Mutating a minibinder against a plant UBC core domain

A tryptophan on a strand near the start of the target's chain was the landmark of this site, with hydrophobic residues and several lysines nearby. The target was a UBC core domain-containing protein from green plants (Viridiplantae), possibly just one domain of it, and the binder was a 65-residue minibinder.

Target sequence: MKWKCHIPGKQATDWEGGFYPLTMEFSEDYPTKPPKCKFPAGFFHPNIYPSGTVCLSILNEDEGWRPSITIKQLLLGIQELLDTPNPGSPAQSDAFVLFTQQKAEYVKKVKRQAASYPPPS

Starting binder: MSKLEFIIIPVREDKKPEVSELAIELLDGDPLDPEYFRKILRRFKENKLEIRFRIDGEEFMIRAE

The predicted pose of the binder on its target:
């Protein structure tokens, strides 16, 4: 069962102004297993795979997932991840290399992406 | 801990209290009852309901595909 979400970029961050689409797919094993969460394929972020799959400990049953974690907590955790990349979990080389080695170029791409996901008027 | 400030749901006036309660249970309820959770999801999908809500002044949206 699949749900479409939109997560706002946090205020006072380079992600502000973006309204980012995300899908949550709940398997028959939910809440024993976490939902699979995806941004659009090619979404620019160091901890998001090229497929759009979000790499986050609370979305991993072998790490921080607990069946008591609510959808509200998942959405907040994913929002926080946007502006707080985890350097220990590189999921795409393009964004990760810029994040670690060319921060000004990283910020420029983040802001360009935010502008490409405007909230509905 | 972040708190829901309010829930915006485009529904008929006579169903707003029931749907708002279900939306709160969906977002912030105990997920350990998976059959009840799926019942809520199916109801929202069948009625094409959309949940818009704010956390710390920032608006989120969720709907069934």
């Amino acid at each position: 069962m699949k749900w479409k979400c939109h997560i706002p970029g946090k205020q006072a961050t380079d992600w502000e102004g973006g309204f980012y689409p995300l899908t949550m797919e709940f398997s028959e094993d939910y809440p024993t297993k976490p939902p699979k969460c995806k941004f659009p394929a090619g979404f620019f972020h160091p901890n998001i795979y090229p497929s759009g799959t979000v790499c986050l400990s609370i979305l991993n049953e072998d790490e921080g997932w607990r069946p008591s974690i609510t959808i509200k907590q998942l959405l907040l955790g994913i929002q926080e991840l946007l502006d707080t990349p985890n350097p220990g979990s590189p999921a795409q080389s393009d964004a990760f290399v810029l994040f670690t080695q060319q921060k000004a170029e990283y910020v420029k791409k983040v802001k360009r992406q935010a502008a490409s996901y405007p909230p509905p008027s | 801990m972040s708190k829901l400030e309010f829930i915006i749901i485009p529904v008929r006036e006579d169903k707003k209290p029931e749907v708002s309660e279900l939306a709160i249970e969906l977002l912030d309820g105990d997920p350990l009852d998976p059959e009840y959770f799926r019942k809520i999801l199916r109801r929202f999908k069948e009625n094409k309901l959309e949940i818009r809500f704010r956390i710390d002044g920032e608006e989120f949206m969720i709907r069934a595909e």

All structures and binding outcomes here were predicted by computation, and none was measured.

In the starting model, the binder's third strand paired with the target backbone at K2, K4 and H6. Binder L26, L41, F44, I62 and A64 surrounded the tryptophan, target W3, while the end of the binder's first helix met target I71 and K72. Each design was made from the incumbent, the best binder up to that point, and compared with it.

Design 1. K3Q, F60E and I62L together were expected to weaken binding greatly. On the binder's third strand, F60 had rested on target I7, P8 and L75, and I62 on target W3 and C5, while binder loop residue K3 had only grazed target K72. The variant could not be placed reliably, so its contacts were unknown. A carboxylate in a hydrophobic patch was the likeliest culprit, though it was not tested alone. The starting binder stayed.

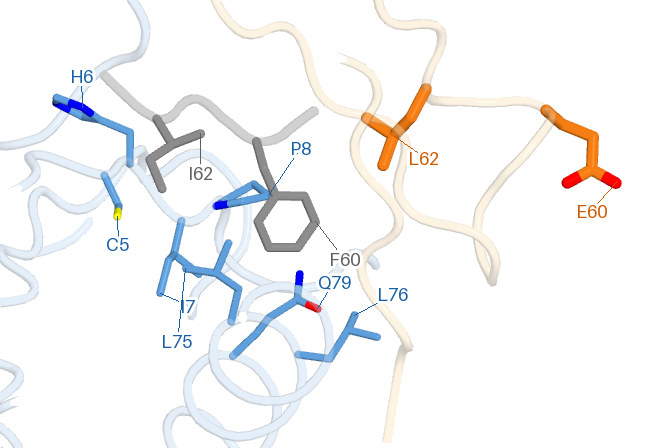
Binder F60E and I62L, laid onto the incumbent's pose near target C5, I7, P8 and L75, with old side chains in gray, new ones in orange and target residues in blue. The close-ups each come from a single predicted structure, whose polar contacts are dashed; only those that persist from model to model count as bonds in the text.

Design 2. With D28V, P31L and F53L introduced, binding was predicted to weaken sharply. Binder D28, on the first helix, had formed a salt bridge with target K72. The binder's loop residue P31 had touched target Y30, P31 and S68, and its second-strand F53 had brushed target L75. No dependable pose emerged. Valine cannot form that salt bridge, which may explain part of the loss, and all three mutations were dropped.

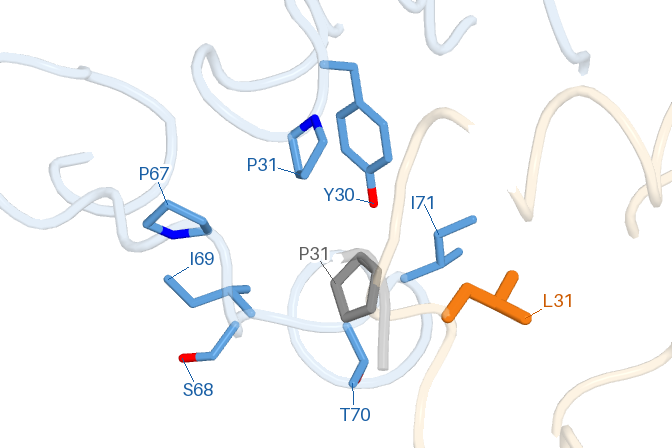
Binder P31L, laid onto the incumbent's pose near target Y30, P31, P67 and S68.

Design 3. Predicted affinity after L26Y, F37R and R63Q: reduced. Binder F37, on the second helix, had nestled against target F26, Y30 and I71, whereas arginine hardly reached Y30. Binder Y26 kept the leucine's contacts with target W3 and I71, and binder Q63 stayed paired with target K4 while removing a like charge. Lost aromatic packing at position 37 seemed the best explanation, and the incumbent stood.

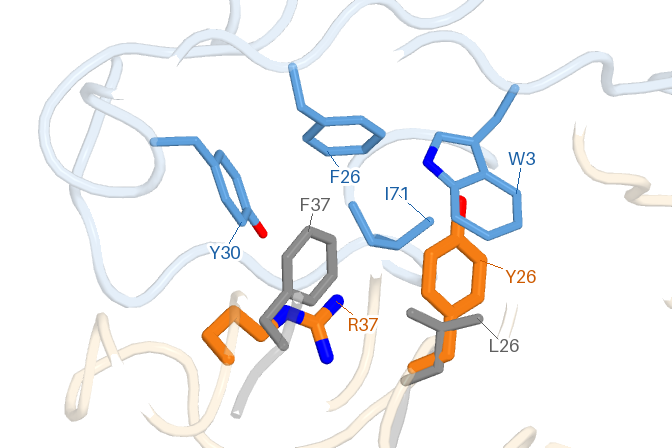
Binder F37R and L26Y with target W3, F26, Y30 and I71.

Design 4. R63Y amounted to a roughly neutral mutation for predicted binding. This third-strand arginine had held a positive charge close to target K4. Tyrosine removed the charge and kept both the packing and the backbone hydrogen bond. However, binder P31 lost its packing on target Y30, and binder E65 its packing on target K2, perhaps offsetting any relief. The mutation was not kept.

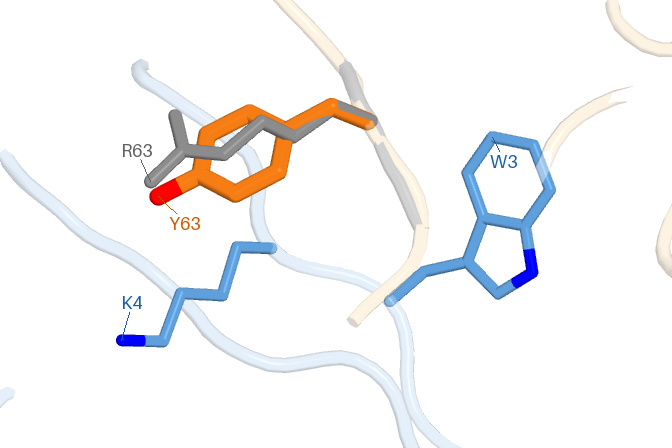
Binder R63Y beside target W3 and K4.

Design 5. The A64P form of the binder was predicted to grip the target more tightly. Alanine and proline both lay against target W3 at the end of the third strand, so no new partner explained the gain. Proline may have offered the indole ring more nonpolar surface, or stiffened the backbone between two binder residues that hydrogen-bonded to the target. This design became the incumbent.

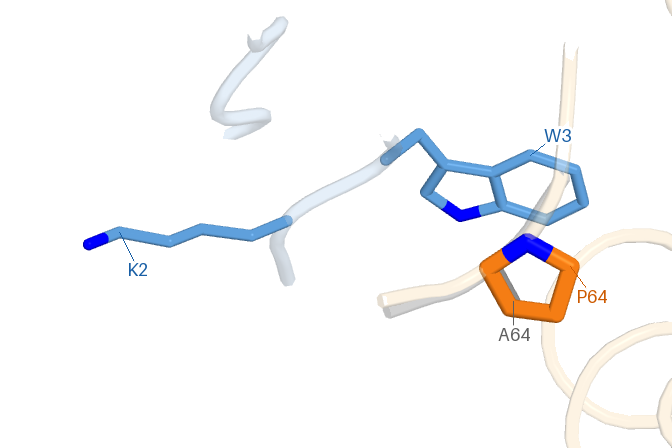
Binder A64P beside target K2 and W3.

Design 6. Once mutated by P34T, the binder was predicted to bind far less strongly. Threonine still touched target P31, as the proline had, and the only contact lost was between binder L4 and target K72. That hardly accounted for so large a drop. Proline, early in the second helix, may have helped set the local backbone shape, and it was retained.

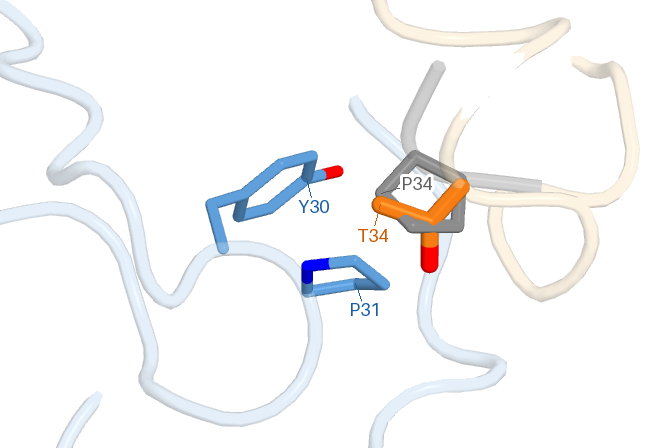
Binder P34T beside target Y30 and P31.

Design 7. R63Y, now on top of A64P, was expected to weaken binding. Tyrosine again preserved the backbone bond and packing with target K4. Elsewhere, binder L27 gained packing on target I71, but binder P31 and R38 no longer packed against target Y30 and E28, respectively. The same mutation had been neutral in design 4, so its effect apparently depended on its neighbors. It was set aside.

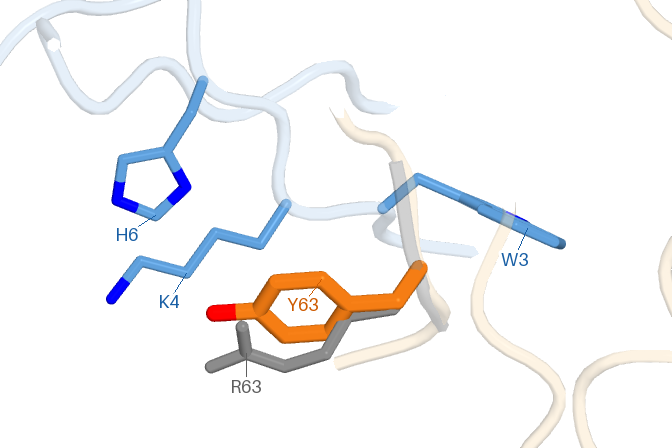
Binder R63Y with target W3, K4 and H6.

Design 8. When F37Y, F44E and E65K went in, modeled binding weakened drastically. Binder F37 had sat against target F26, Y30 and I71, its helix-mate F44 against target W3, and the binder's terminal E65 along target K2. The model found no trustworthy arrangement for the variant. Each change was suspect: a hydroxyl in a largely nonpolar patch, a charge against the tryptophan, and a lysine beside a lysine. None was carried forward.

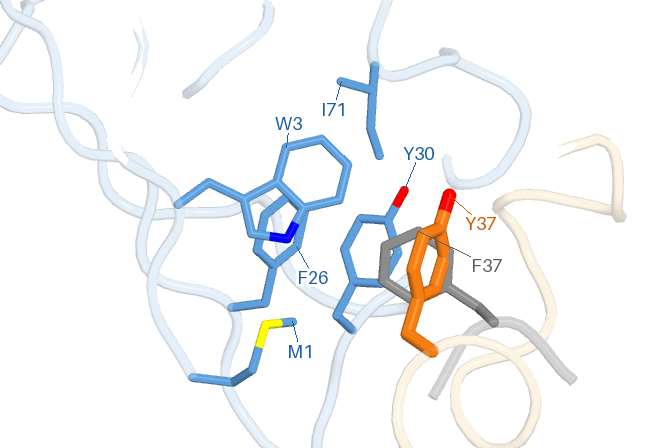
Binder F37Y with target M1, W3, F26, Y30 and I71.

Design 9. Computed affinity after L41I and M61L: greatly reduced. Binder L41, on the second helix, had contacted target M1 and W3, and binder M61 had paired with target H6. With no reliable pose, the contacts could not explain why such mild swaps cost so much. Both moved branching closer to the backbone, which might have disturbed a close fit. The incumbent was unchanged.

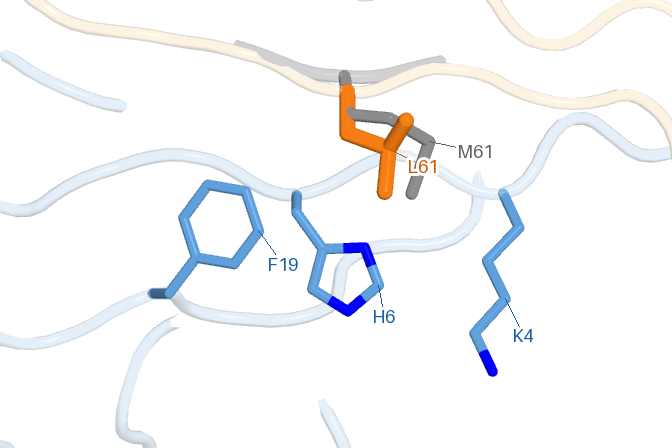
Binder M61L with target K4, H6 and F19.

Design 10. E58P, E59D and I62V added up to a large downgrade in predicted binding. Binder E58 had lain against target P8, K10 and Q11, hydrogen-bonding to Q79 and the Q11 backbone. Further along the third strand, E59 had skimmed target P8 and F19, and I62 had met target W3 and C5. The variant's placement was uncertain. Proline could have removed the polar bonds and distorted the strand, though the two shortened side chains may have contributed. The set was discarded.

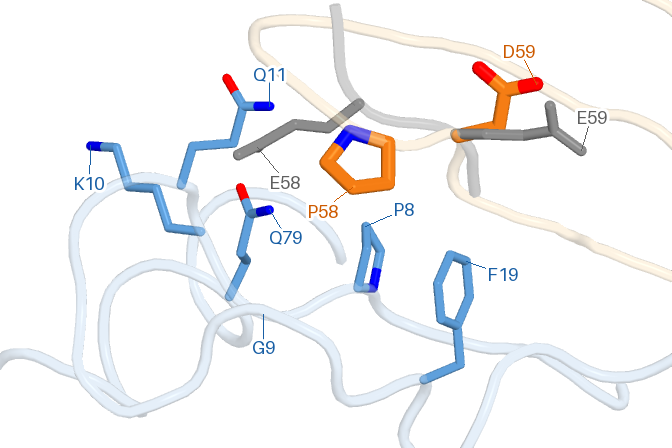
Binder E58P and E59D with target P8, K10, Q11, F19 and Q79.

Design 11. The L41Y, R63Y and E65Q form gripped the target more tightly in the prediction. Binder Y41 kept target M1 and W3 as partners, now with an aromatic ring that could suit both methionine and tryptophan. Binder Y63 reached target H6 as well as K4, and binder Q65 held the backbone bond to target K2. Nearby packing shifted too: among other changes, binder F37 gained target M1 and binder R38 lost target E28. Since R63Y alone had hurt this same incumbent, the gain presumably needed at least one of the other mutations. All three entered the new incumbent.

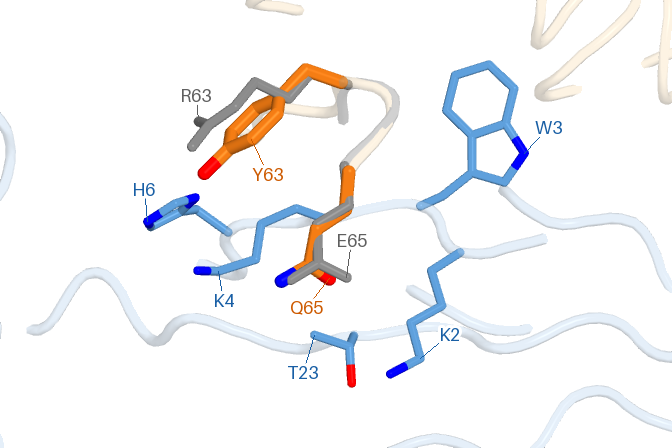
Binder E65Q and R63Y with target K2, W3, K4 and H6.

Design 12. Carrying S2E and F60L, the binder was expected to bind much less strongly. Its loop residue S2 had made a backbone hydrogen bond to target K72, whereas glutamate made no lasting contact. Leucine at binder position 60 kept target P8 but lost I7 and L75, suggesting it was too small to span the patch. Binder E58 also lost its bond to the backbone of target Q11. Either mutation could have been responsible, and neither was kept.

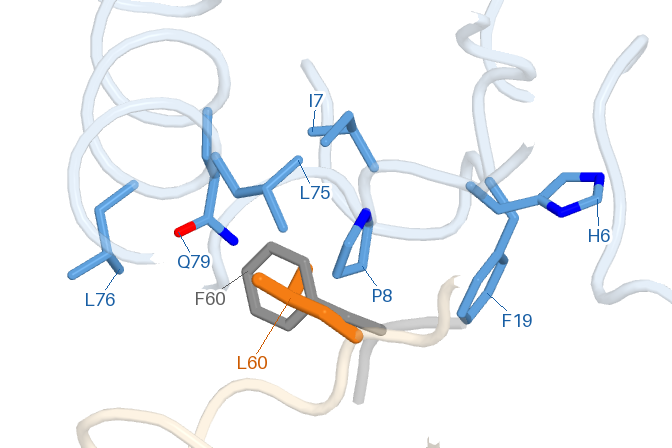
Binder F60L with target I7, P8, F19 and L75.

Design 13. S2Y, R52G and P64R were expected to weaken binding severely. Binder S2 had bonded to target K72, binder P64 had rested on target W3, and the second strand's R52 had only just reached target P120. No credible pose was found. Losing the helpful proline was one plausible cause, and a flexible glycine within a strand was another. The incumbent stayed.

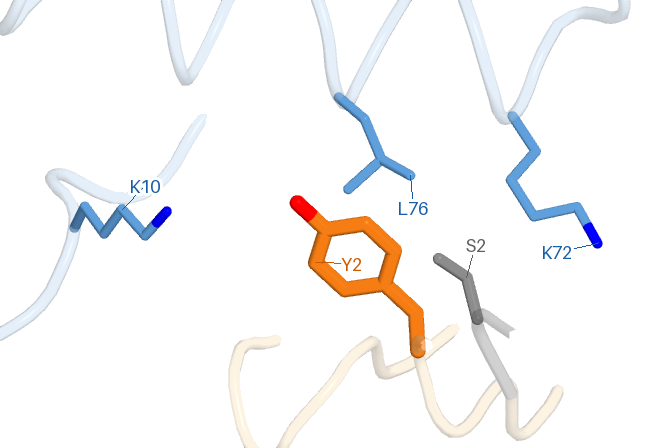
Binder S2Y with target K10, K72 and L76.

Design 14. With S20R and P31I introduced, binding was predicted to improve. Binder position 20, on the first helix, had no stable target contact before or after. The binder's loop proline had packed against target P31, P67 and S68, while isoleucine merely brushed the first two. Binder Q65 gained target K4, and binder Y63 lost target H6. These contacts did not explain the gain, but both mutations were carried forward.

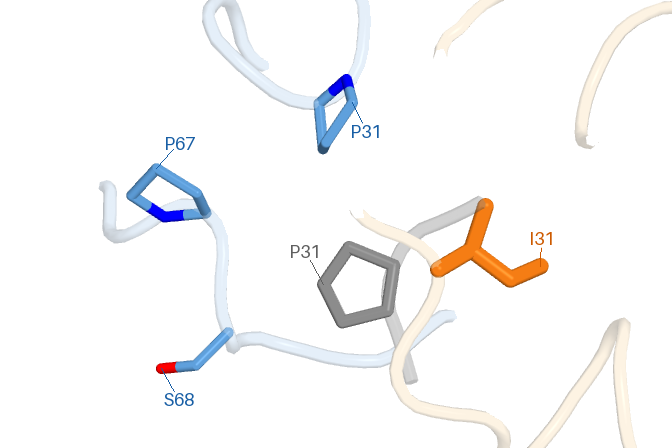
Binder P31I with target P31, P67 and S68.

Design 15. Predicted affinity after D30P and I62M: essentially unchanged. Binder loop position 30 went from no consistent contact to touching target S68 and T70. Binder M62 added target I71 to W3 and C5, and binder L32 picked up target P67. Extra contacts thus did not guarantee a better prediction, and the incumbent remained.

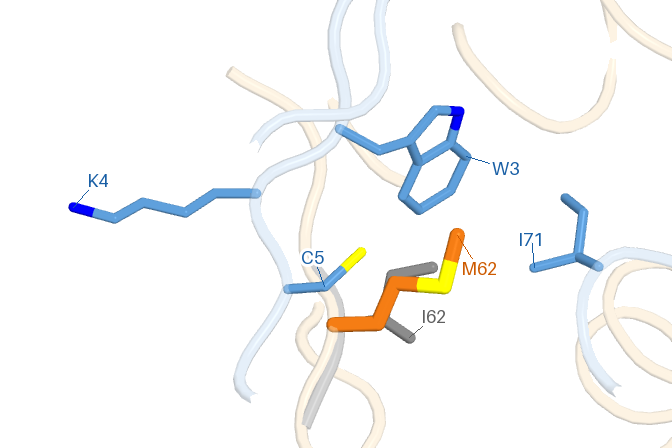
Binder I62M with target W3, C5 and I71.

Design 16. R38H, Y41F and Q65A were best thought of as about neutral for modeled binding. On the second helix, binder H38 kept target M1 and added E28, while binder F41 kept target M1 and W3. Binder A65 preserved the backbone bond to target K2 and the packing on K2 and K4. The tyrosine hydroxyl and glutamine amide therefore looked dispensable, at least in this combination. The set was not adopted.

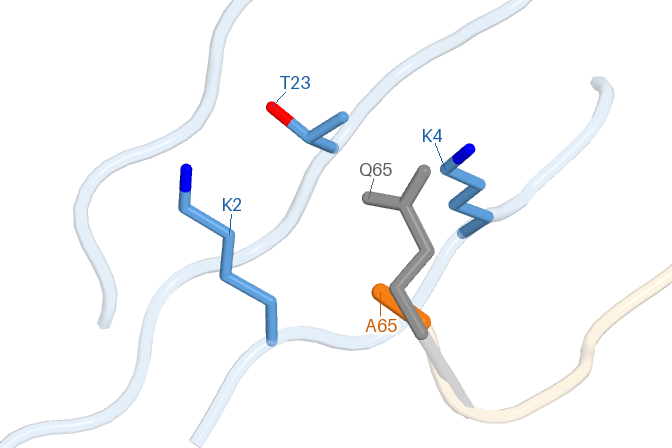
Binder Q65A with target K2, K4 and T23.

Design 17. The Y63M form was predicted to grip the target about as tightly as the incumbent. Methionine kept the backbone bond and packing with target K4, although binder M61 lost target F19 and binder Q65 lost target K4. An aromatic ring seemed unnecessary at this strand position, but with nothing gained, tyrosine stayed.

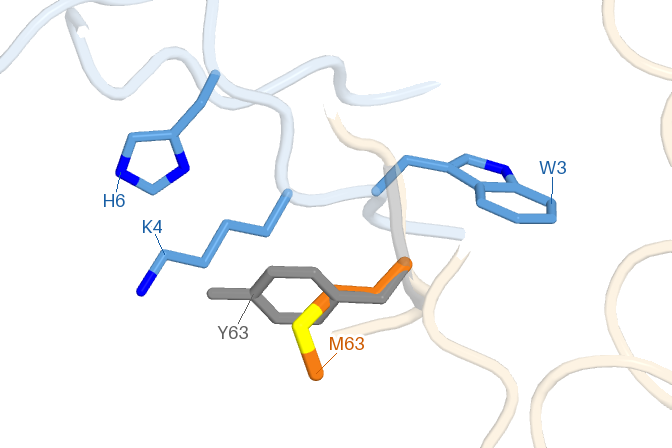
Binder Y63M with target W3, K4 and H6.

The best binder overall was design 14, carrying S20R, P31I, L41Y, R63Y, A64P and E65Q. It was predicted to bind far better than the starting binder, and its interface was modeled with confidence.

Final binder: MSKLEFIIIPVREDKKPEVRELAIELLDGDILDPEYFRKIYRRFKENKLEIRFRIDGEEFMIYPQ

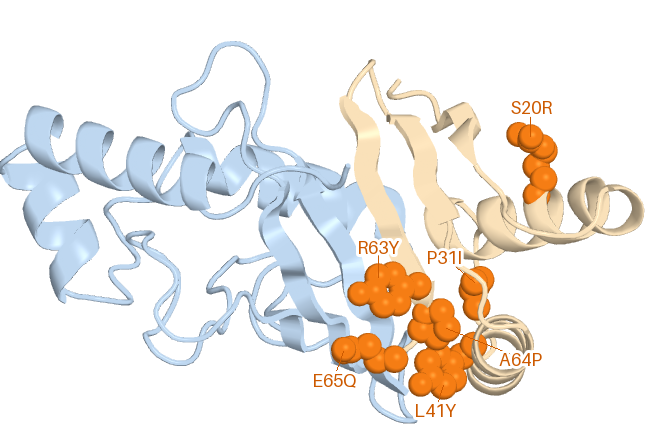
The whole final complex, with the target in pale blue, the binder in pale orange and side chains that differ from the start as orange spheres.

The predictions favored a binder that paired a strand with the target and enclosed target W3 in nonpolar side chains. Binder positions 61, 63 and 65 supplied backbone bonds to target H6, K4 and K2. The last two allowed some variety, with tyrosine or methionine at 63 and glutamine or alanine at 65. Around the tryptophan sat binder L26, F37, F44, I62, an aromatic residue at 41, and proline at 64, the only mutation to improve the prediction by itself.

Beyond that cluster, the favored designs kept phenylalanine at binder position 37 against target F26, Y30 and I71, and at 60 against target I7, P8 and L75. They also kept binder P34 and the polar anchors: binder S2, L27 and acidic D28 at target K72, and binder E58 at target Q11 and Q79. The predictions argued against threonine at binder position 34 and, less directly because the mutations came in groups, against charges at 37, 44, 60 or 64, a smaller side chain at 60, and removal of the acids at 28 and 58.